Student: The target is a restriction endonuclease from the DPANN group, possibly just one domain of it: MKKEPGVSQRYGLKRAILSLGPSGFPFESFFARVLEYYGFKTTTGNKIRGKRIIHEVDIVAIKDKKWMIECKYHNEAGTITKLHPAMYTYARFLDLGKHHFDSPWLVTNTRCSEDAIEYAKGVGLRVTAWKFPKDENLEKLIEEKKLYPITILKNLSERVLNEIYQLKIVVAKDLLDFSPSELAKKTSLNEKDAVKVLEEVKIISA

The starting nanobody is: QVQLVESGGGLVQPGRSLRLSCAASGYDVGAFGMAWYRQAPGKQRELVASISYLGITKYADSVKGRFTISRDNGKNTVYLQMNSLKPEDTAVYYCNVVGFDYWGQGTQVTVSS

Predicted complex (target, then binder):
Amino acid sequence: MKKEPGVSQRYGLKRAILSLGPSGFPFESFFARVLEYYGFKTTTGNKIRGKRIIHEVDIVAIKDKKWMIECKYHNEAGTITKLHPAMYTYARFLDLGKHHFDSPWLVTNTRCSEDAIEYAKGVGLRVTAWKFPKDENLEKLIEEKKLYPITILKNLSERVLNEIYQLKIVVAKDLLDFSPSELAKKTSLNEKDAVKVLEEVKIISA
Amino acid sequence: QVQLVESGGGLVQPGRSLRLSCAASGYDVGAFGMAWYRQAPGKQRELVASISYLGITKYADSVKGRFTISRDNGKNTVYLQMNSLKPEDTAVYYCNVVGFDYWGQGTQVTVSS
Repeated sequence: MKKEPGVSQRYGLKRAILSLGPSGFPFESFFARVLEYYGFKTTTGNKIRGKRIIHEVDIVAIKDKKWMIECKYHNEAGTITKLHPAMYTYARFLDLGKHHFDSPWLVTNTRCSEDAIEYAKGVGLRVTAWKFPKDENLEKLIEEKKLYPITILKNLSERVLNEIYQLKIVVAKDLLDFSPSELAKKTSLNEKDAVKVLEEVKIISA
Repeated sequence: QVQLVESGGGLVQPGRSLRLSCAASGYDVGAFGMAWYRQAPGKQRELVASISYLGITKYADSVKGRFTISRDNGKNTVYLQMNSLKPEDTAVYYCNVVGFDYWGQGTQVTVSS
């Protein structure tokens, strides 16, 4: 008899995402990397002039068009992204205009309110939220390609997490590009612990 | 104002091909999932093919391997390439945003000897 995924597994991913900010990993850096696995080219932390002000655009993503992405991150369980972030994202897109971006996109680690979703539908604002859309929400995008955030790994000290971030690694699967000795050389992990970390990554990424 | 205009239908012999187009205005075809549906006389409208906002495609079993949905964001248009057409593919074909209640006129496809 096949086991259903347990509540603890779902809380594991959701909790790992909630831990990104407190652990020093910007959510937009994580999501940009997820998009790269889906074929996008991305940049983060972009400052782009609108009509009269400079906007910070969390992610610029390019595949068959150029996307303006706003990331709305909450580090507290139970928070819902409401209407205002959707309206704000669309207003920023309008101020930047079509010569900078083809389309706007709101990404959040939480659920969205129905009003936020209905607004987005009305204006053509793409939304990726924890459980929306049904077939390609944040959880499903991560699970489908096993793109777990680095914060899902147990037993990593804050120092090691910071060292991994300095290596530009935000998705745990990317650690598999290193041998145990390479990882130990570039972090404060010894080789024995680096083996343990990489074995954990192999298990969750399988 | 969202407008979706289907075109490309016609009368064709079995085994031939048609390409349907869905041109959108007032709406970005890349913002949400898009789909092709069809409705034969006396039957319920059924999903034929969909393309997600990230480009993942899905097909009804009856059309797998014969039909291909695609999206051209530059032309703001969604296509349905229909190969190896069969009489049972005869229907009015509609495109729509997945989850929208808006329906256009559709385009008639008739497959007959």

Tutor: Every structure and outcome here is a computed prediction, with no experiment to confirm it.

Student: The nanobody's Y53 lies against target W105, R126, P133 and E136, with hydrogen bonds to R126, T128 and the E136 backbone. Does Y53W make it a better binder?

Tutor: No, it is predicted to be worse, so the starting design stays as the parent. The mutant has no reliable placement on the target. The larger ring may fit poorly, but there are no contacts to check that against.

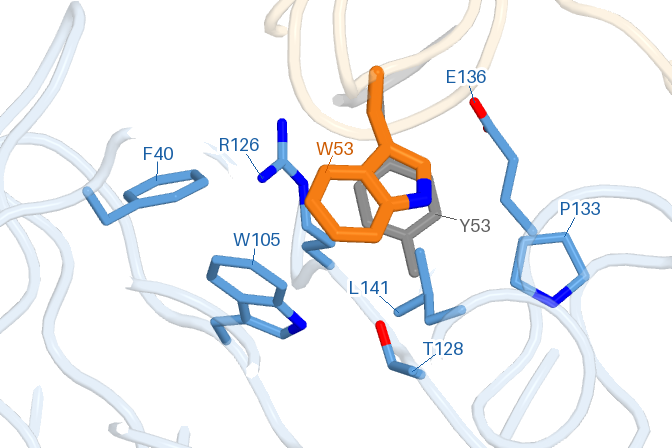
Y53W near target W105, R126 and E136, with the old side chain gray, the new one orange and target residues blue. Dashes in these pictures mark polar contacts in a single prediction; the text goes by what most predictions agree on, which may be fewer bonds.

Student: D28 makes a salt bridge to target K65 and a hydrogen bond to S103. Does D28N gain or lose affinity?

Tutor: It loses predicted affinity, and its position becomes uncertain. Asparagine is similar in shape but uncharged, so this parent probably relies on the salt bridge.

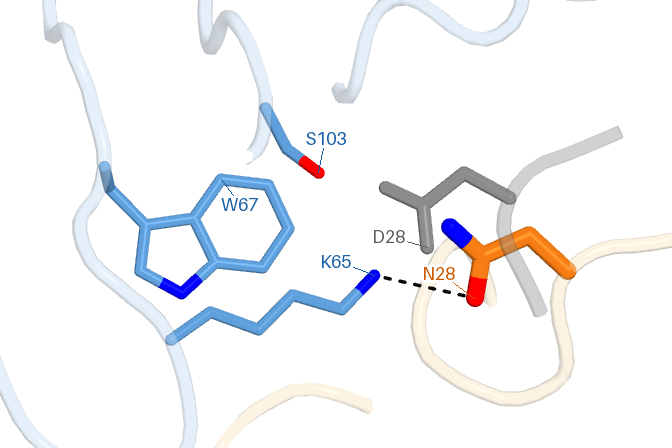
D28N beside target K65, W67 and S103.

Student: A31 touches target G124. Does A31L leave binding intact?

Tutor: Yes, and it improves predicted binding, making this the new parent. Leucine keeps G124 and reaches target R126, adding a hydrogen bond from its own backbone. Binder F32 gains target P133 but leaves A120 and K121, binder V98 meets target D135, and D28 loses its bond to target S103. The longer side chain likely fills space that alanine leaves empty.

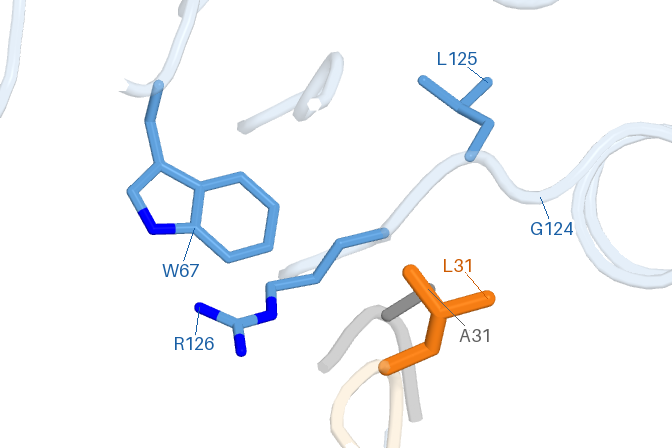
A31L with target W67, G124 and R126.

Student: G99 has no consistent contact with the target. What's the verdict on G99A?

Tutor: Favorable: stronger predicted binding, so the swap is kept. The new methyl rests on target F132, while binder L31 and Y102 gain target W67 and K121, respectively. Alanine may also steady the CDR3 loop, being less flexible than glycine.

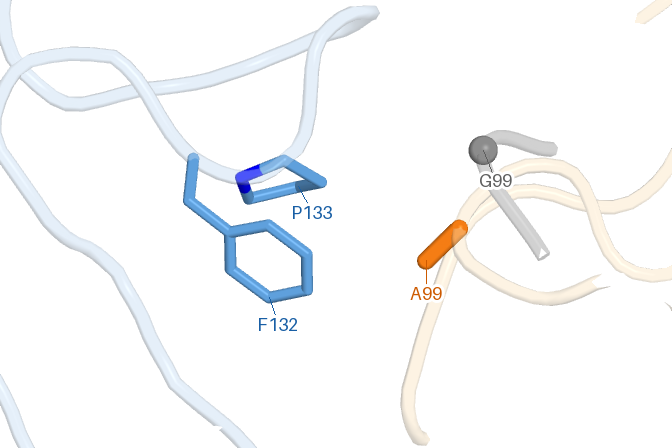
G99A next to target F132 and P133.

Student: F32 sits against target R126, V127, F132 and P133. Does the F32V mutant bind more tightly than the parent?

Tutor: No, it is modelled to bind far less tightly. Valine only grazes F132 and P133, and binder L31 loses target W67 and its bond to R126. New contacts elsewhere, including a salt bridge from binder K58 to target E144, don't compensate. Valine seems too short to replace the ring.

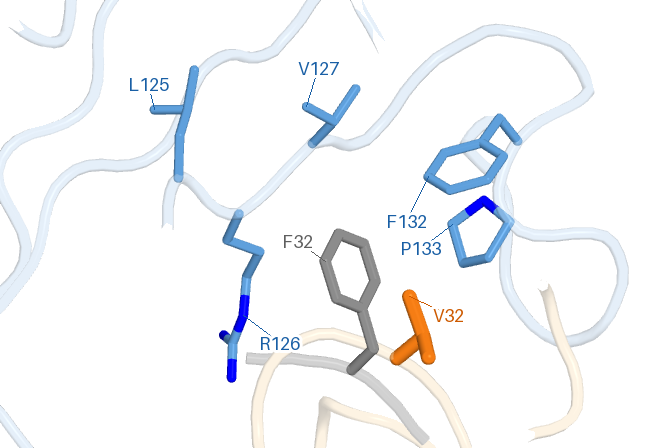
F32V among target R126, V127, F132 and P133.

Student: What about L31Y/F32Y/Y53F/Y102E? L31 touches target W67, G124 and R126, F32 has the same four neighbours, Y53 hydrogen-bonds to target T128 and E136, and Y102 leans on target K121. Is this a better binder?

Tutor: Yes, by prediction, and all four swaps carry forward. Y31 spreads across target W67, S103 and G124 through R126, adding hydrogen bonds to S103 and the G124 backbone. Y32 bonds to the target's V127 backbone. F53 gives up its hydrogen bonds and nestles among target F40, W67, W105 and R126, while E102 forms a salt bridge with target K121. Each looks chemically suitable, but this mutant alone can't apportion the credit.

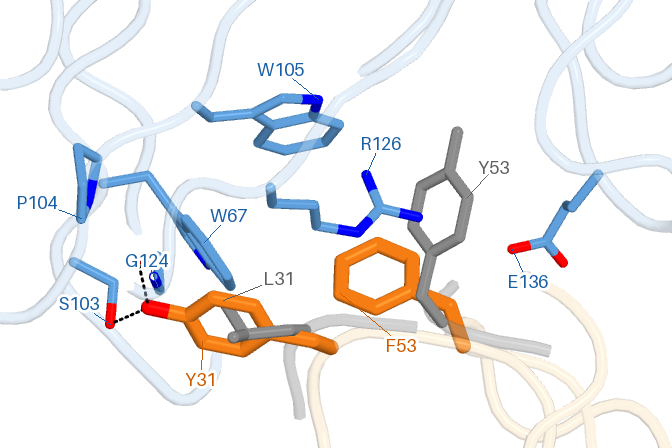
L31Y and Y53F with target W67, S103, W105, G124 and R126.

Student: In this parent, D28 still pairs with target K65. Does D28N gain or lose affinity here?

Tutor: Neither; predicted affinity is about the same, and D28 stays. Asparagine hardly reaches K65, yet the earlier penalty is gone. Perhaps the added contacts nearby, such as those of binder Y31, now hold the loop without that charge.

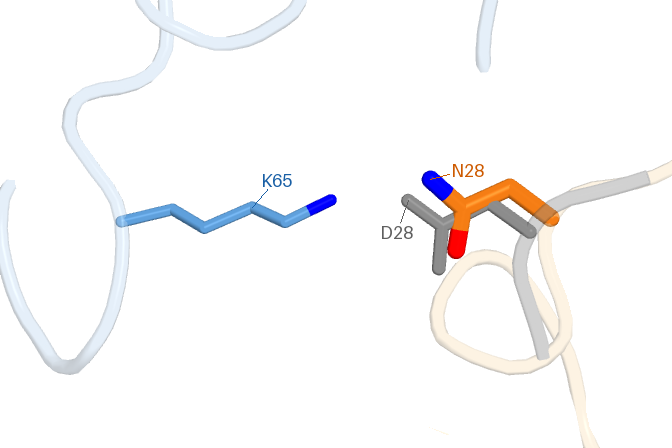
D28N beside target K65.

Student: F100 contacts target K121 and F132. Does F100I leave binding intact?

Tutor: No, it severely impairs predicted binding. Isoleucine keeps K121 but loses F132, and binder E102 loses its contact and salt bridge with K121. The ring may both span the two target residues and help position that charge pair.

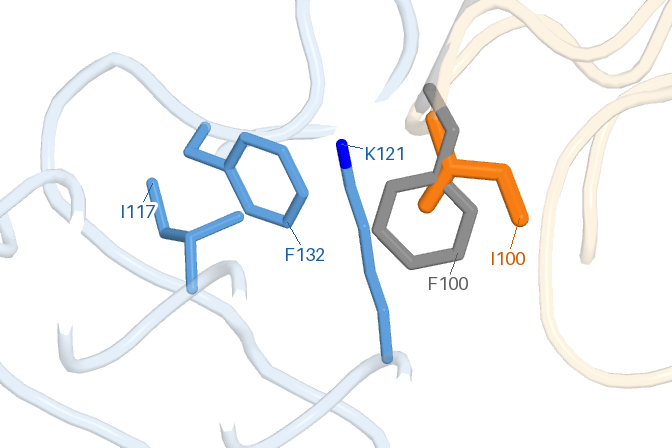
F100I with target I117, K121 and F132.

Student: F53 is surrounded by target F40, W67, W105 and R126. What's the verdict on F53M?

Tutor: Unfavorable: weaker computed binding. Methionine retains W105 and R126 and picks up target E136, including a backbone hydrogen bond, but loses F40 and W67. A flat ring probably suits this aromatic cluster better than a flexible chain.

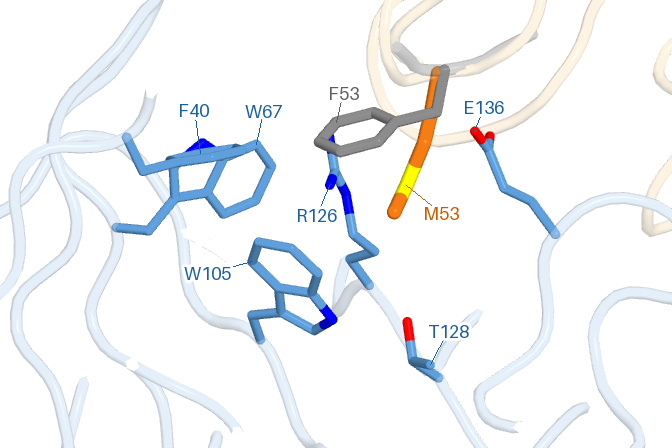
F53M among target F40, W67, W105, R126 and E136.

Student: Take F53M/V98F/A99I/F100N. Besides F53 in that cluster, V98 touches target K134 and D135, A99 touches target F132, and F100 spans target K121 and F132. Does this mutant bind more tightly?

Tutor: No, it is predicted to bind far less tightly, with no dependable docking arrangement. It removes two rings whose single replacements already hurt, though the share of each swap is unknown.

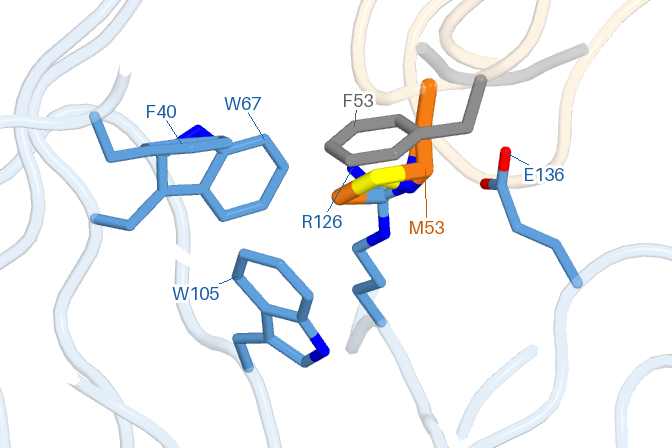
F53M near target F40, W67 and W105.

Student: G33 only brushes target D135. Does G33D make a better binder?

Tutor: No, a much worse one in the prediction. No trustworthy bound structure emerges, so the cause is a guess: aspartate could crowd the site, or be repelled by target D135 and E136.

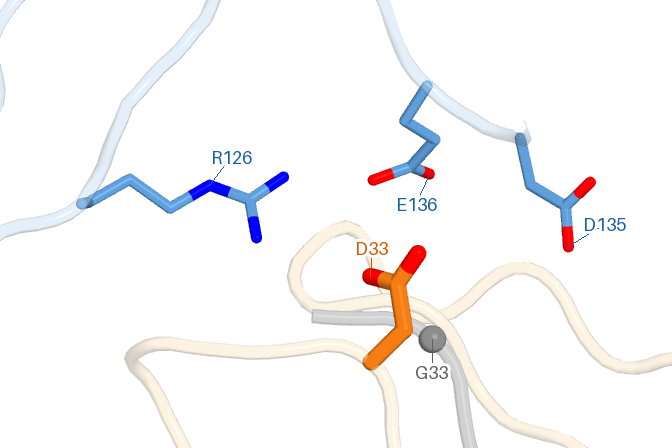
G33D near target R126, D135 and E136.

Student: Y32 bonds to the target's V127 backbone, L54 lies on target Y38, F40 and E136, and V98 and A99 cover target K134, D135 and F132. Does Y32F/L54Y/V98R/A99L gain or lose affinity?

Tutor: It loses a great deal of predicted affinity and can't be placed with confidence. A missing hydroxyl or three bulkier side chains could be responsible; these swaps aren't separable here.

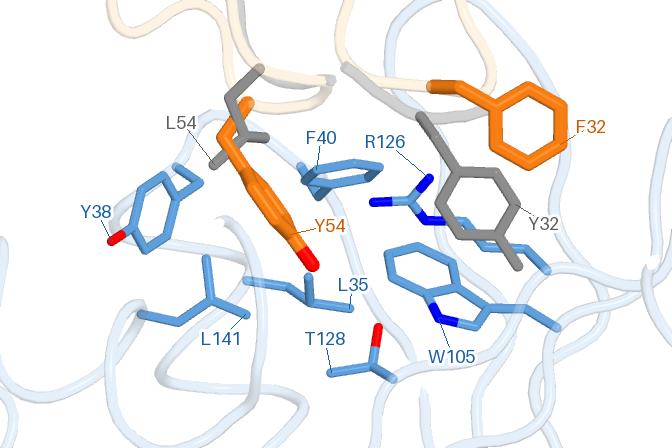
L54Y and Y32F with target Y38, F40, W105 and R126.

Student: Y31 and F53 share target W67 and R126, L54 meets target Y38 and F40, and F100 meets target K121 and F132. Does Y31V/F53R/L54F/F100P leave binding intact?

Tutor: No, modelled binding falls sharply, and the complex is too uncertain to read contacts from. Losing three aromatic side chains from the interface at once is a plausible cause.

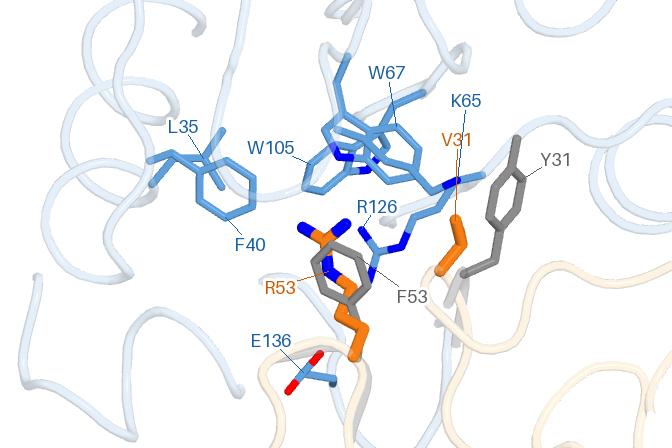
F53R and Y31V, laid onto the parent's pose, near target F40, W67, W105 and R126.

Student: Y32 rests on target R126, F132 and P133 and bonds to the V127 backbone. What's the verdict on Y32F alone?

Tutor: Unfavorable: far weaker predicted binding. Phenylalanine keeps all three packing partners, but the V127 bond disappears, as does the bond from binder Y31 to the target's G124 backbone. This isolates the hydroxyl, which in this parent seems to anchor the loop, even though earlier parents carry phenylalanine here.

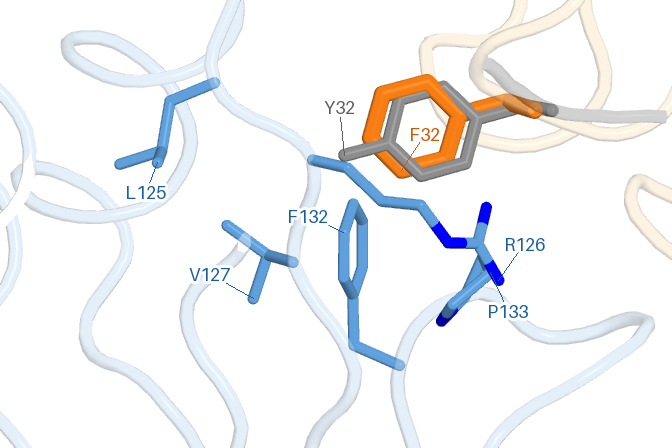
Y32F with target R126, V127, F132 and P133.

Student: Y31 bonds to target S103, G124 and R126, V98 touches target K134 and D135, and both F100 and E102 engage target K121. Does Y31V/V98E/F100L/E102Y bind more tightly than the parent?

Tutor: No, far less tightly, as computed. V31 holds only target R126, and E98 puts a negative charge near target D135. L100 keeps K121, but both it and A99 lose target F132, while Y102 finds no stable partner. A few hydrogen bonds appear elsewhere, apparently too little to offset the lost packing and poorer charge pairing.

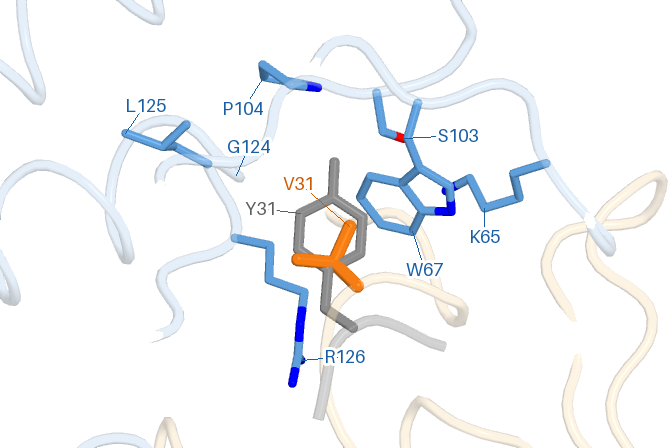
Y31V near target W67, S103, G124 and R126.

Student: Back at Y32, with its ring on target R126, F132 and P133 and its bond to V127, does Y32Q make a better binder?

Tutor: No, it is expected to be much worse. Glutamine just skims R126. Binder D28 also loses its salt bridge to target K65, and Y31 lets go of target S103. A polar group apparently isn't enough without the ring to position it.

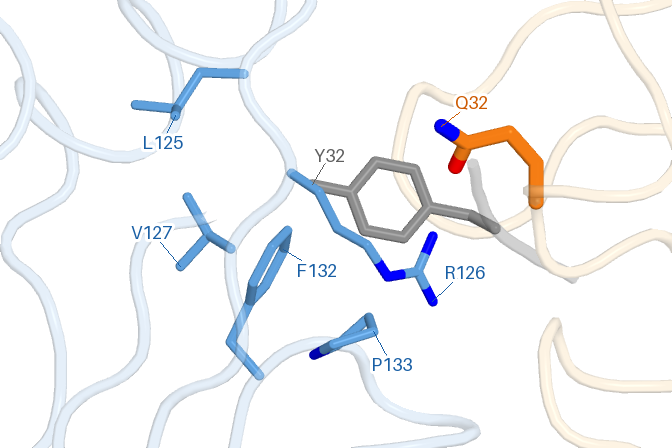
Y32Q beside target R126, V127, F132 and P133.

Student: Y31 covers target W67, S103, G124, L125 and R126. Does Y31K gain or lose affinity?

Tutor: Its predicted affinity drops steeply. Lysine preserves the contacts and hydrogen bonds with G124 and R126, but loses W67, S103 and L125 and brings a positive charge close to target K65. Reduced packing and repulsion probably both contribute.

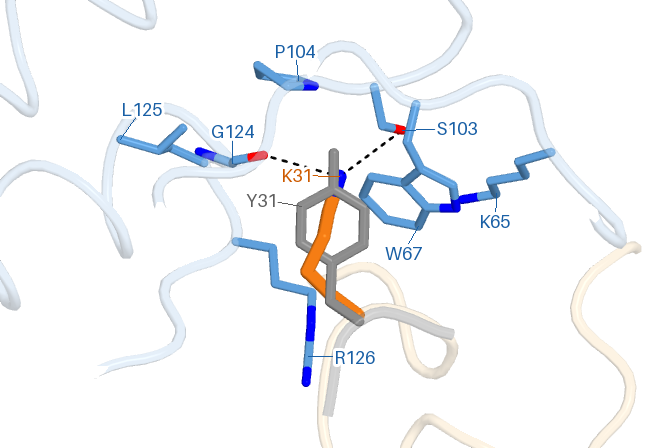
Y31K with target K65, W67, S103 and G124.

Student: L54 contacts target Y38, F40 and E136. Does L54Y leave binding intact?

Tutor: Yes, predicted binding is essentially untouched, and the parent keeps leucine. Tyrosine holds the same partners and adds target L141, so there seems to be room for a ring but little benefit from it.

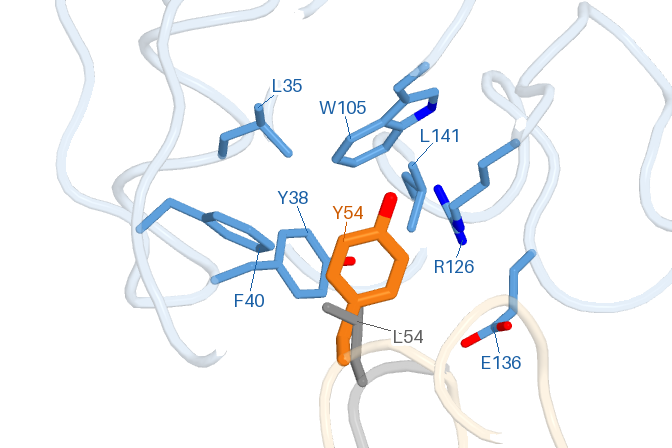
L54Y among target Y38, F40, E136 and L141.

Student: Which design comes out best overall?

Tutor: The parent formed by L31Y/F32Y/Y53F/Y102E, which differs from the start by A31Y/F32Y/Y53F/G99A/Y102E. It is predicted to bind far better than the starting nanobody, with moderate confidence in the interface.

Its sequence is: QVQLVESGGGLVQPGRSLRLSCAASGYDVGYYGMAWYRQAPGKQRELVASISFLGITKYADSVKGRFTISRDNGKNTVYLQMNSLKPEDTAVYYCNVVAFDEWGQGTQVTVSS

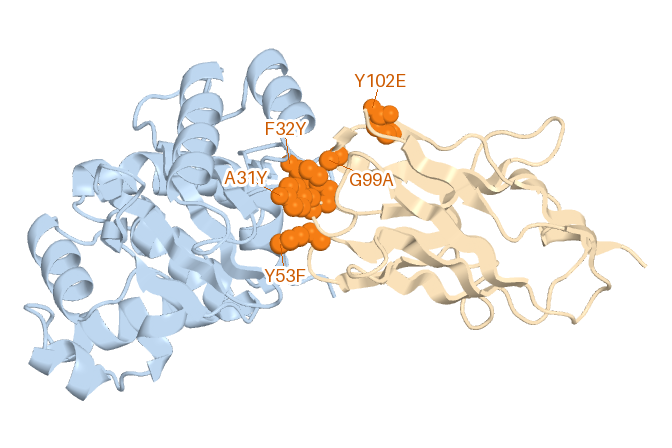
The whole final complex, with the target pale blue, the binder pale orange and side chains that differ from the start as orange spheres.

Student: So what does this target want from a binder?

Tutor: The predictions favor aromatic rings at binder positions 31, 32, 53 and 100. Tyrosine suits 31, covering target W67 and bonding to S103 and G124. Position 32 needs both ring and hydroxyl, for target F132, P133 and the V127 backbone. Phenylalanine suits 53, among target F40, W67 and W105, and also 100, across target K121 and F132.

In support, they favor alanine over glycine at binder position 99. Glutamate at 102 pairs with target K121, though its benefit is never isolated. Binder position 54 accepts leucine or tyrosine, and the charge at 28 is dispensable in the final design but not in the starting one. The predictions argue against replacing the four rings with nonaromatic side chains, and against placing like charges together, such as lysine at 31 near target K65 or aspartate at 33 near target D135.